Engineer: The target is an RNA 2',3'-cyclic phosphodiesterase from Pseudomonadota, possibly a single domain of it: MKCFIGLPAAPSVINKLVDAQDRALSFDAGARPVPKENFHLTLAFIGEIEPDKARLIAQLLPLTTDFNGKSWLIDNSGLFIRPQVAWVGGSASPEIEHLARESREILDRLHISYDKGRFKPHITILRKSHLAEPVIQHPFEWPILRPRIFESRLNSDGRREYVPL

The starting design is a 75-residue minibinder: RRRRFVQHMPTREVSNDGLRAAREGSSVEESGDSIRIRSSDSDFDITIDAKLINGSRDRSSRRYRVRTVIREKRR

Computed backbone of the complex, before any changes:
């Protein structure tokens, strides 16, 4: 099963992310918007693993540090040019970096391969993007929820969905 | 039986909600203030030992000190 570890978007930020996405599309009409139910922050990208391995990860992730009541200020946006990904984010968050480290440590302890590239926390809002304009008009707080392991799969309509395990 | 590799994760304080999520779908033993959660796959046996550290009557307010052991199975 294709998996990643991530932070889900709290309900309170969905409309704020949609607003940023709509503004981004006004500058970049050919881009593909991320469906609002798919907004997330990736902590570690895994790829294909056995279902039993995903289950062990799902058991250990709730034991990571609980940052309930903490948030990340979203006040910035940009483009990752090579993957053509438009994103929103902010200044470095010690809490999110700590969760990324704890997530990767779990994967290391279970001998699970994952993308070891530089961790750059962000929320993707457009794909196939050439966004060149800033899109955050009013900064907002991203509540730091508990990390989850997600299965990435195609639904019966052929659309990508992320299912927490 | 050959040799095993054993890993001890750092001891942590975990909320009741976190512990509830960790025990979902696992083998659970409870005795007094202690909870033991066991799970495994073909490569690992995992034991999570939790001990209640506050005496809250409200279960949702309980916090636990958790020790996790990961035992690697060898061929």
């Amino acid at each position: 099963m294709k998996c990643f570890i991530g932070l889900p978007a709290a309900p309170s930020v969905i409309n704020k992310l949609v607003d940023a996405q709509d503004r981004a599309l006004s500058f970049d009409a050919g881009a593909r918007p991320v469906p609002k139910e798919n907004f997330h922050l990736t902590l570690a990208f895994i790829g294909e693993i056995e279902p039993d391995k995903a289950r062990l990860i799902a058991q250990l992730l709730p034991l990571t540090t609980d940052f309930n009541g903490k948030s990340w200020l979203i006040d910035n946006s940009g483009l990752f040019i090579r993957p053509q990904v438009a994103w929103v984010g902010g200044s470095a968050s010690p809490e999110i970096e700590h969760l990324a480290r704890e997530s990767r440590e779990i994967l290391d302890r279970l001998h699970i391969s994952y993308d070891k590239g530089r961790f750059k926390p962000h929320i993707t809002i457009l794909r196939k993007s050439h966004l060149a304009e800033p899109v955050i008009q009013h900064p907002f707080e991203w509540p730091i929820l508990r990390p989850r392991i997600f299965e990435s799969r195609l639904n019966s309509d052929g659309r990508r969905e992320y299912v927490p395990l | 039986r050959r040799r095993r590799f054993v890993q001890h994760m750092p001891t942590r304080e975990v909320s009741n909600d976190g512990l509830r999520a960790a025990r979902e779908g696992s083998s659970v033993e409870e005795s007094g203030d202690s909870i033991r959660i066991r799970s495994s796959d073909s490569d690992f046996d995992i034991t999570i030992d939790a001990k209640l550290i506050n005496g809250s009557r409200d279960r949702s307010s309980r916090r636990y000190r958790v020790r996790t052991v990961i035992r690697e199975k060898r061929r």

How does it sit?

Analyst: The structures and binding effects here are computed, not measured, and may be mistaken. The binder lays strands and a short helix over a largely helical site. Its M9, V14, F44, I46 and I48 cover the target's L56, L60, L63 and L110. Around them, binder Q7 holds target R109, binder R12 pairs with target E102, and binder D41 and D43 pair with target K53.

Engineer: Take Q7->L + G18->S + A21->P + F44->Y. Q7 hydrogen-bonds to target R109, G18 and A21 lie by target P62, and F44 contacts target L56, L110 and H111.

Analyst: Predicted affinity decreases sharply, and the pose shifts. Y44 turns toward target D52, while L7 meets target L110. Leucine cannot make glutamine's side-chain hydrogen bonds, which may contribute.

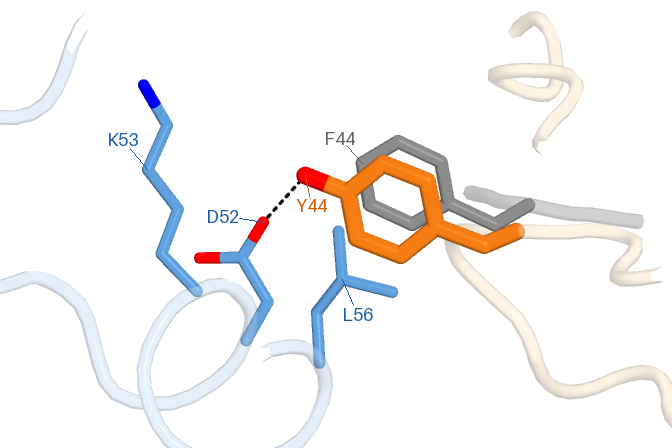
F44->Y in superimposed binders beside target D52, K53 and L56, with the old side chain gray, the new orange and the target blue. Dashes in these pictures mark polar contacts in a single prediction; the discussion ignores those that don't recur across predictions.

Engineer: What about R12->Y + G18->Y? R12 bonds to target L63, T65 and E102, and G18 grazes target P62.

Analyst: It comes out behind in the prediction. Y12 hydrogen-bonds to target E102 but loses the salt bridge and other bonds, and Y18 leans on target R146. The rings may suit this polar edge poorly.

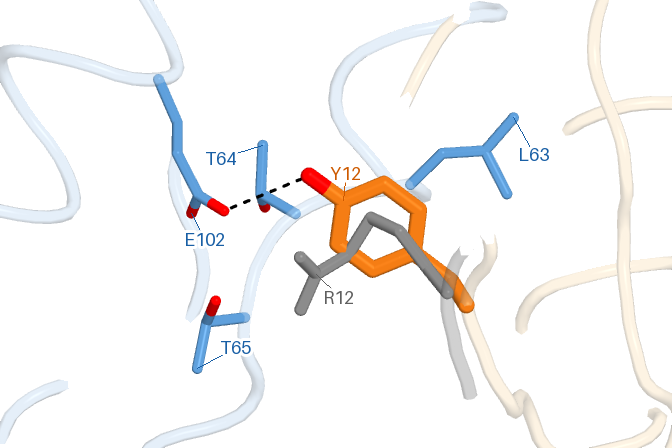
R12->Y near target L63, T64, T65 and E102.

Engineer: And G18->K + S26->A? G18 hardly reaches target P62, and S26 hydrogen-bonds to target Q59.

Analyst: Predicted affinity increases, making this the incumbent. K18 lies along target P62, D66 and R146, while A26 gives up the bond. The added contact plausibly outweighs that loss, though neither edit appears alone.

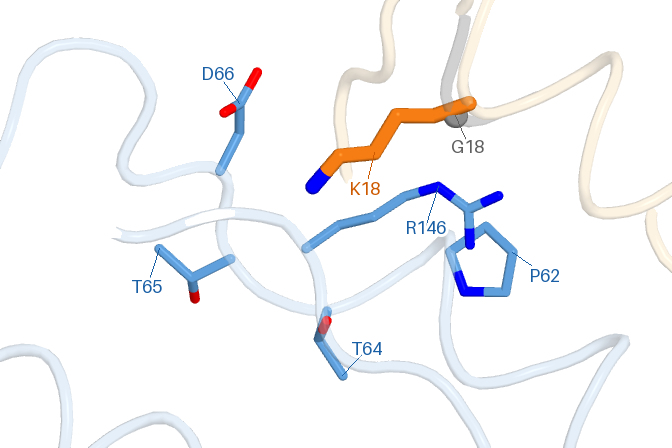
G18->K near target P62, D66 and R146.

Engineer: From there, R4->S + Q7->E + D43->N + V66->I? Q7 holds target R109, D43 pairs with target K53, V66 brushes target L63, and R4 has no steady partner.

Analyst: This falls far behind in the prediction, with no reliable pose. Two polar anchors change together, but there are no trustworthy contacts to explain the result.

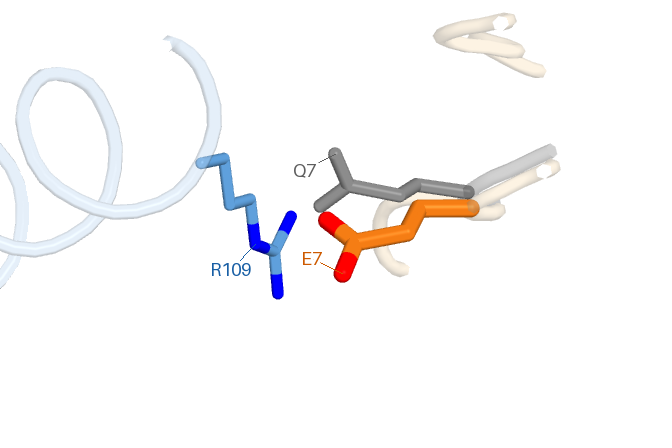
Q7->E beside target R109.

Engineer: Consider R2->S + P10->L + A22->I + I46->L. R2 is free, P10 skims target R109, A22 meets target P62, and I46 covers target L56 and L60.

Analyst: Predicted affinity drops steeply, and the placement is uncertain. Even isoleucine to leucine changes branching, but no single edit can be blamed.

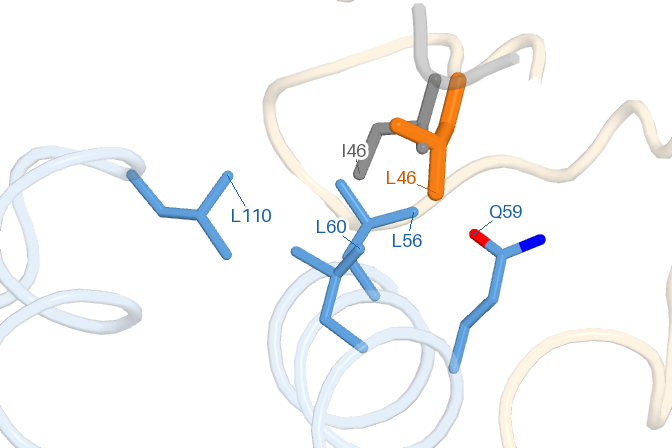
I46->L, superimposed on the incumbent's pose, near target L56, Q59, L60 and L110.

Engineer: Suppose Q7->D + D43->W + F44->W + T68->M. Q7 and D43 bond to target R109 and K53, F44 contacts target L110 and H111, and T68 grazes target L60 and L63.

Analyst: The prediction puts it far behind. D7 forms a salt bridge with target R109, and W44 bonds to target L110's backbone. However, Q7's backbone bond and D43's salt bridge disappear, and binder M9 leaves target L60. Those losses probably outweigh the gains.

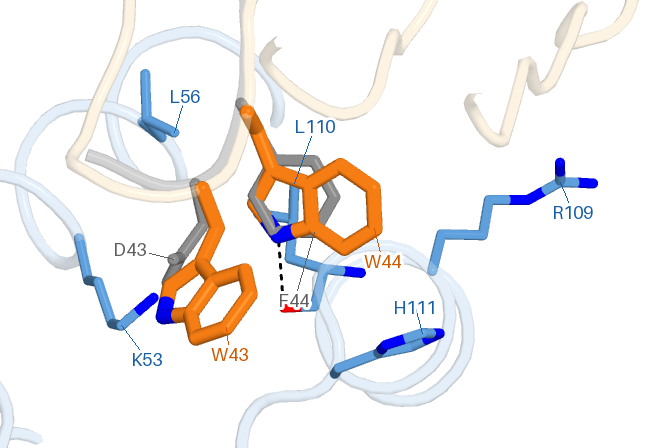
F44->W + D43->W near target K53, L56, L110 and H111.

Engineer: How about M9->Y + I37->Y + D41->N + T68->V? M9 covers target L60 and R109, and D41 pairs with target K53. I37 and T68 touch the target only lightly.

Analyst: There is a large decrease in predicted affinity. Y9 misses target L60, and neutral N41 loses the salt bridge; either could matter. Y37 and V68 add no firm contact.

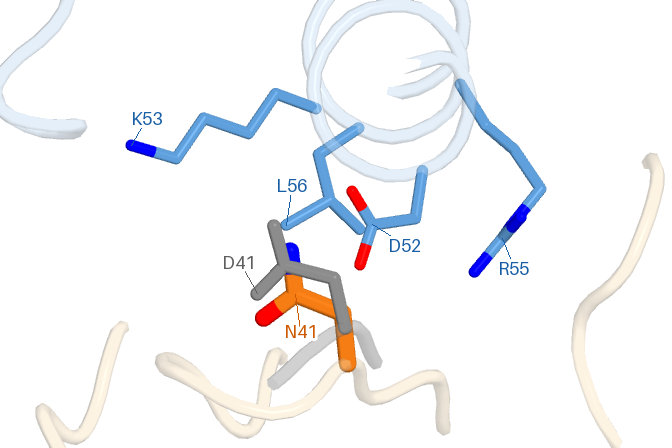
D41->N near target D52, K53, R55 and L56.

Engineer: Next, R12->Q + S61->D. R12 engages target L63, T64, T65 and E102, while S61 has no lasting contact.

Analyst: Predicted affinity decreases. Q12 only brushes target L63 and T65, and D61 finds no partner. Losing arginine's bonds with no replacement at that position is the likely cost.

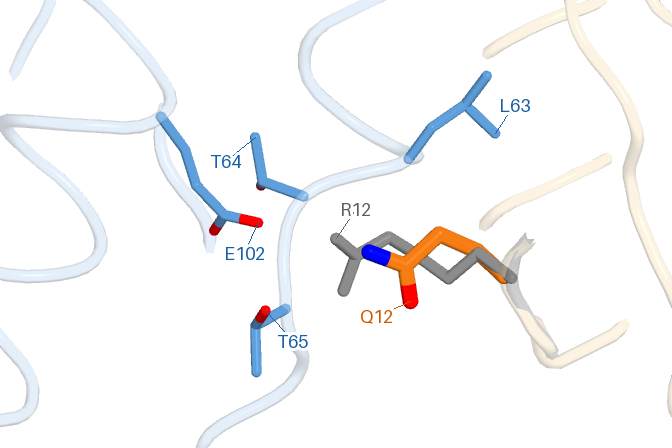
R12->Q near target L63, T64, T65 and E102.

Engineer: What of A21->D + T68->L? A21 rests on target P62, and T68 skims target L60 and L63.

Analyst: It trails badly in the prediction. D21 trades target P62 for a salt bridge with target R146. L68 reaches both leucines, but binder M9 loses target L60, suggesting that added bulk disturbs existing packing.

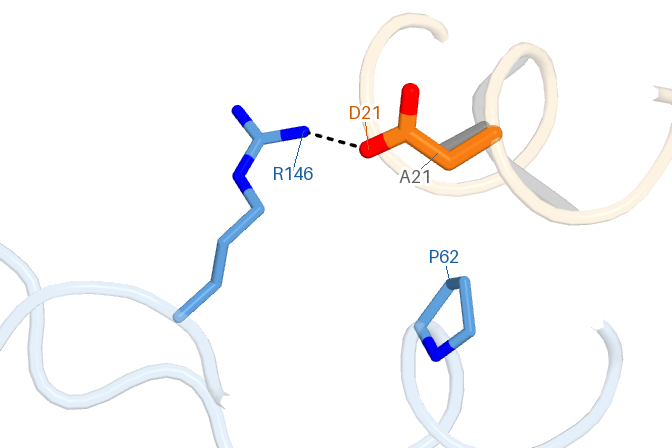
A21->D near target P62 and R146.

Engineer: Take R12->Q + K18->N + F44->Y + E72->P. R12 bonds around target E102, K18 spans target P62, D66 and R146, and F44 and E72 both meet target H111.

Analyst: Predicted affinity is essentially unchanged, so the incumbent stays. Q12 hydrogen-bonds to target E102, N18 to target P62's backbone, and Y44 to target L110's backbone and H111. These may offset the lost salt bridge and E72's lost bond.

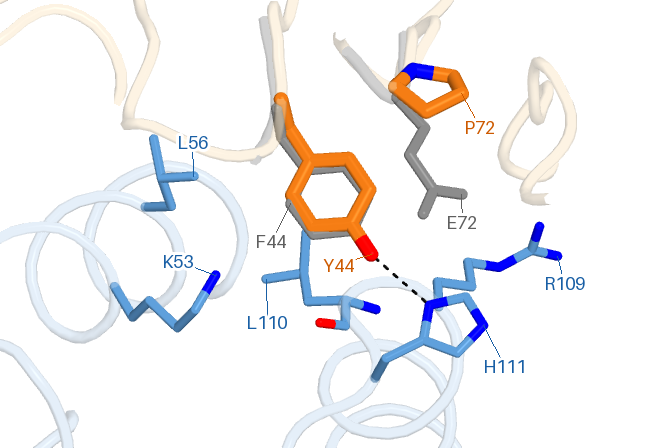
F44->Y + E72->P near target L56, R109, L110 and H111.

Engineer: And A21->L + R38->Y + S39->K + I48->V? A21 sits on target P62. R38 grazes target Q59, S39 hydrogen-bonds to it, and I48 contacts it and target L63.

Analyst: This comes out far behind in the prediction. L21 adds contact with target R146, but K39 loses the hydrogen bond, and Y38 and V48 leave target Q59. A looser hold on that glutamine may be responsible.

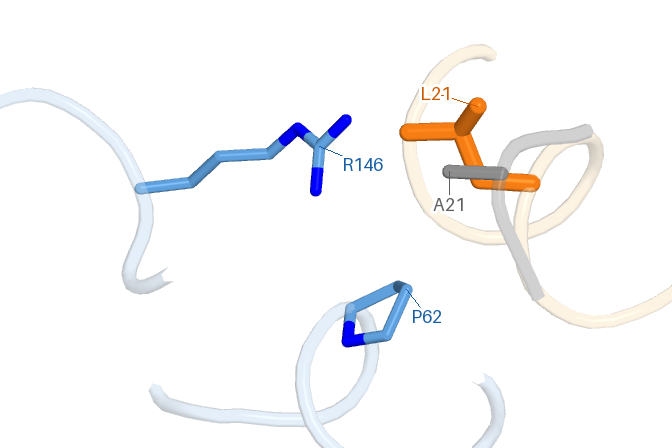
A21->L near target P62 and R146.

Engineer: Now R12->Q + S15->P + K18->N + S56->A. R12 still bonds around target E102, K18 lies across target P62, D66 and R146, and neither serine has a steady partner.

Analyst: It comes out ahead in the prediction and becomes the incumbent. Q12 hydrogen-bonds to target T65 and E102, P15 rests on target D66, and N18 bonds to target P62's backbone. A56 stays free. Glutamine at 12 has now accompanied a loss, a tie and a gain, so its value seems to depend on its neighbours.

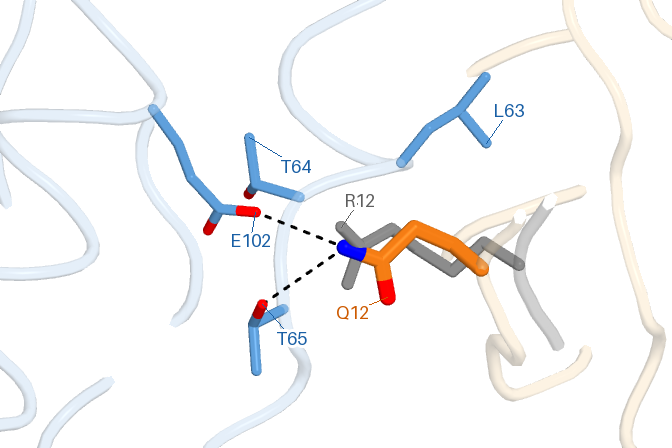
R12->Q beside target L63, T64, T65 and E102.

Engineer: On that design, Q7->D + N18->F + A21->L + D41->N? Q7 holds target R109, N18 and A21 meet target P62, and D41 pairs with target K53.

Analyst: Predicted affinity decreases greatly. D7 pairs with target R109, and F18 and L21 contact target P62, but the backbone bonds from binder positions 7 and 18 vanish. So do both salt bridges to target K53. The new contacts apparently cannot compensate.

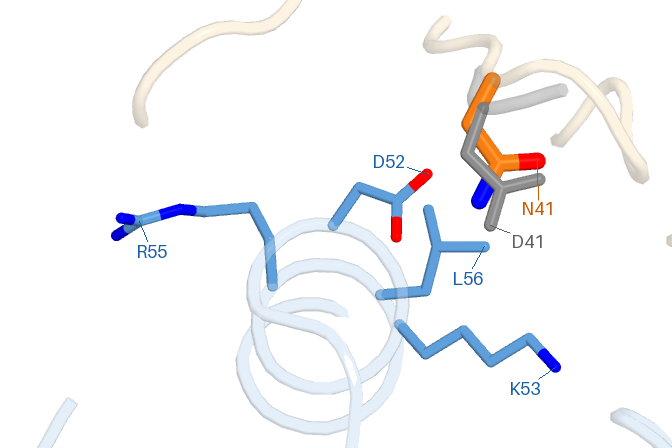
D41->N beside target D52, K53, R55 and L56.

Engineer: What about A22->K + S39->A? Both hydrogen-bond to target Q59, A22 through its backbone, and A22 also touches target L63.

Analyst: The design comes out behind in the prediction. K22 loses contact, A39 only rests against target Q59, and binder R23 takes over the bonding. Lysine may be too large for alanine's close fit.

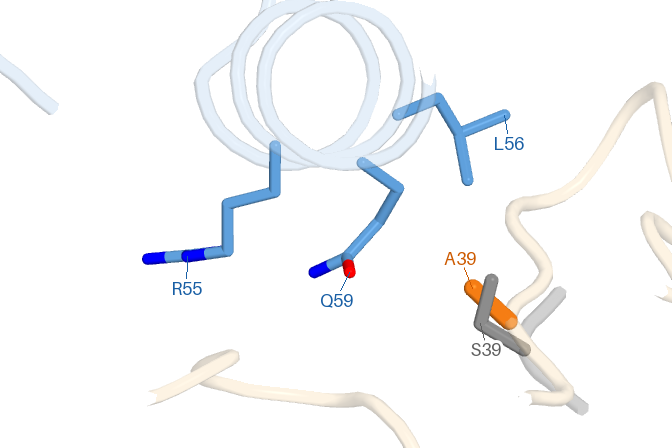
S39->A near target R55, L56 and Q59.

Engineer: Consider Q7->T + R20->E + E30->R + T68->V. Q7 bonds to target R109, T68 brushes target L60 and L63, and the others make no steady contact.

Analyst: Predicted affinity falls sharply, without a dependable pose. Threonine may be too short to replace Q7, or the charge reversals may disturb the binder itself.

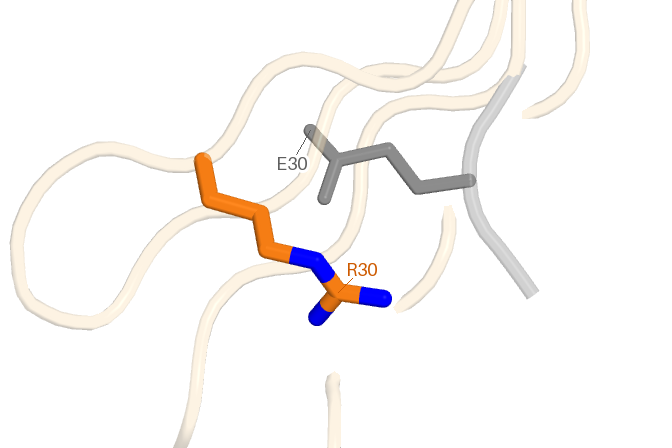
E30->R, superimposed on the incumbent's pose, with no target residue close enough to draw.

Engineer: And P15->A + N18->Q + A22->L + D43->L? These contact target D66, P62, Q59 and K53, respectively.

Analyst: It lands far behind in the prediction. Q18 keeps the backbone bond, but A15 loses target D66, L22 leaves target Q59, and L43 cannot form a salt bridge. Binder Q12 also loses target T65 and E102, so the cost is probably shared.

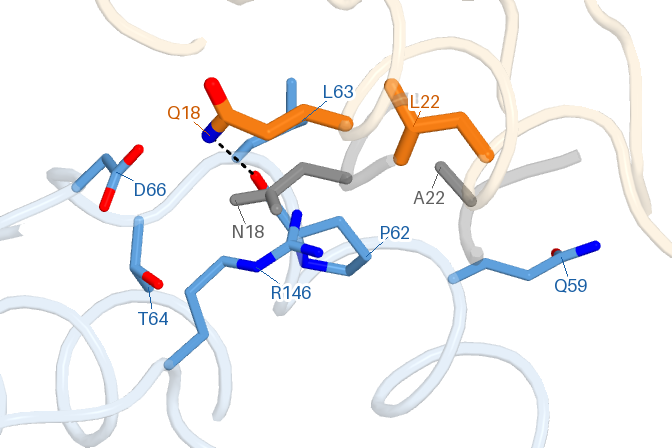
N18->Q + A22->L near target Q59, P62, L63 and R146.

Engineer: Suppose S61->D + R74->P, two loop residues with no steady target contact.

Analyst: Predicted affinity holds about level, and the incumbent stays. Neither new residue engages the target. That suggests the earlier loss with R12->Q + S61->D came mainly from position 12.

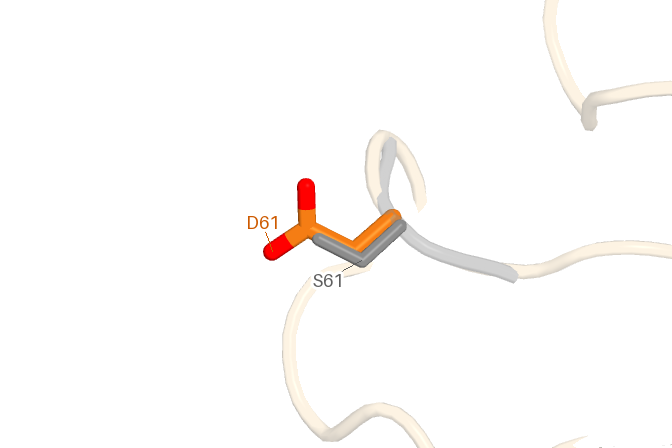
S61->D, with no target residue close enough to draw.

Engineer: How about R4->Q + N18->L + R63->E + I70->S? N18 bonds to target P62, R63 pairs with target D66, I70 contacts target R109, and R4 is free.

Analyst: A large decrease in predicted affinity follows, and the pose is uncertain. E63 could repel target D66, and leucine cannot make asparagine's side-chain bond, but both explanations are conjecture.

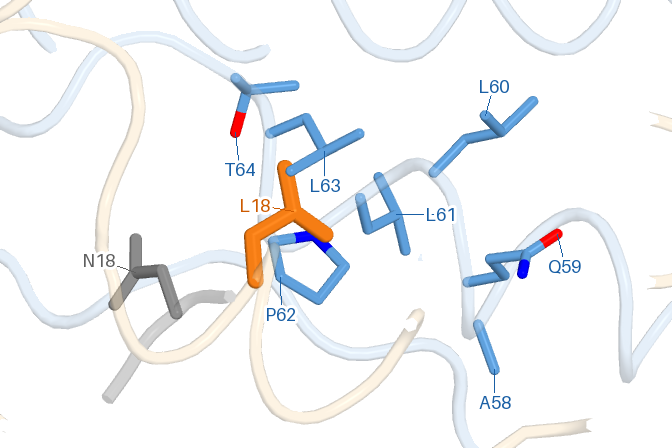
N18->L, superimposed on the incumbent's pose, near target Q59, P62, L63 and T64.

Engineer: Take N18->Q + A22->K + A26->M + I46->R. N18 bonds to target P62, A22 and more faintly A26 meet target Q59, and I46 covers target L56 and L60.

Analyst: The prediction leaves it far behind, in a different pose where none of the four makes steady contact. Placing arginine's charge against leucines is a plausible cause.

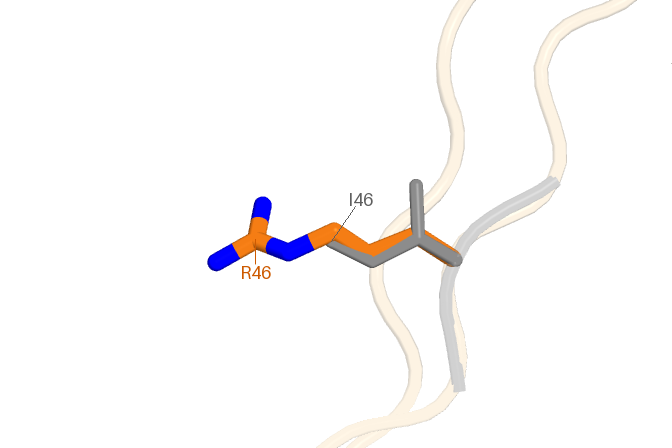
I46->R in superimposed binders, with no target residue close enough to draw.

Engineer: Which design is best overall?

Analyst: The incumbent, carrying R12->Q + S15->P + G18->N + S26->A + S56->A relative to the start. Its predicted affinity is higher and its interface is confidently modelled: RRRRFVQHMPTQEVPNDNLRAAREGASVEESGDSIRIRSSDSDFDITIDAKLINGARDRSSRRYRVRTVIREKRR

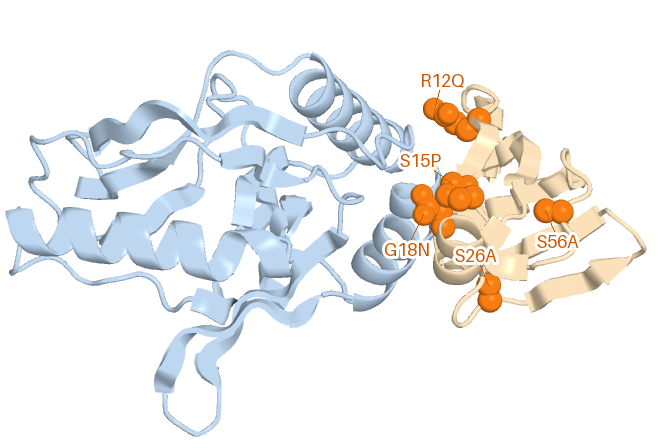
The final complex, with the target pale blue, the binder pale orange and side chains that differ from the start as orange spheres.

Engineer: So what does this target want?

Analyst: The predictions favor hydrophobic side chains at binder M9, V14, F44, I46 and I48, over target L56, L60, L63 and L110. Every modelled pose in which binder position 9 loses target L60 fares much worse.

Around that patch, they favor binder Q7 for target R109, acidic binder D41 and D43 for target K53, and binder S39 for target Q59. At the target's edge from P62 to D66, they favor binder Q12, P15 and N18 together, with binder R63 pairing with target D66 and small alanines at binder 21 and 22.

The predictions argue against enlarging those alanines, putting charge on the leucine patch, or trading established bonds for bulk or a new salt bridge. Since the edits come in groups, these preferences are firmer for combinations than for any single residue.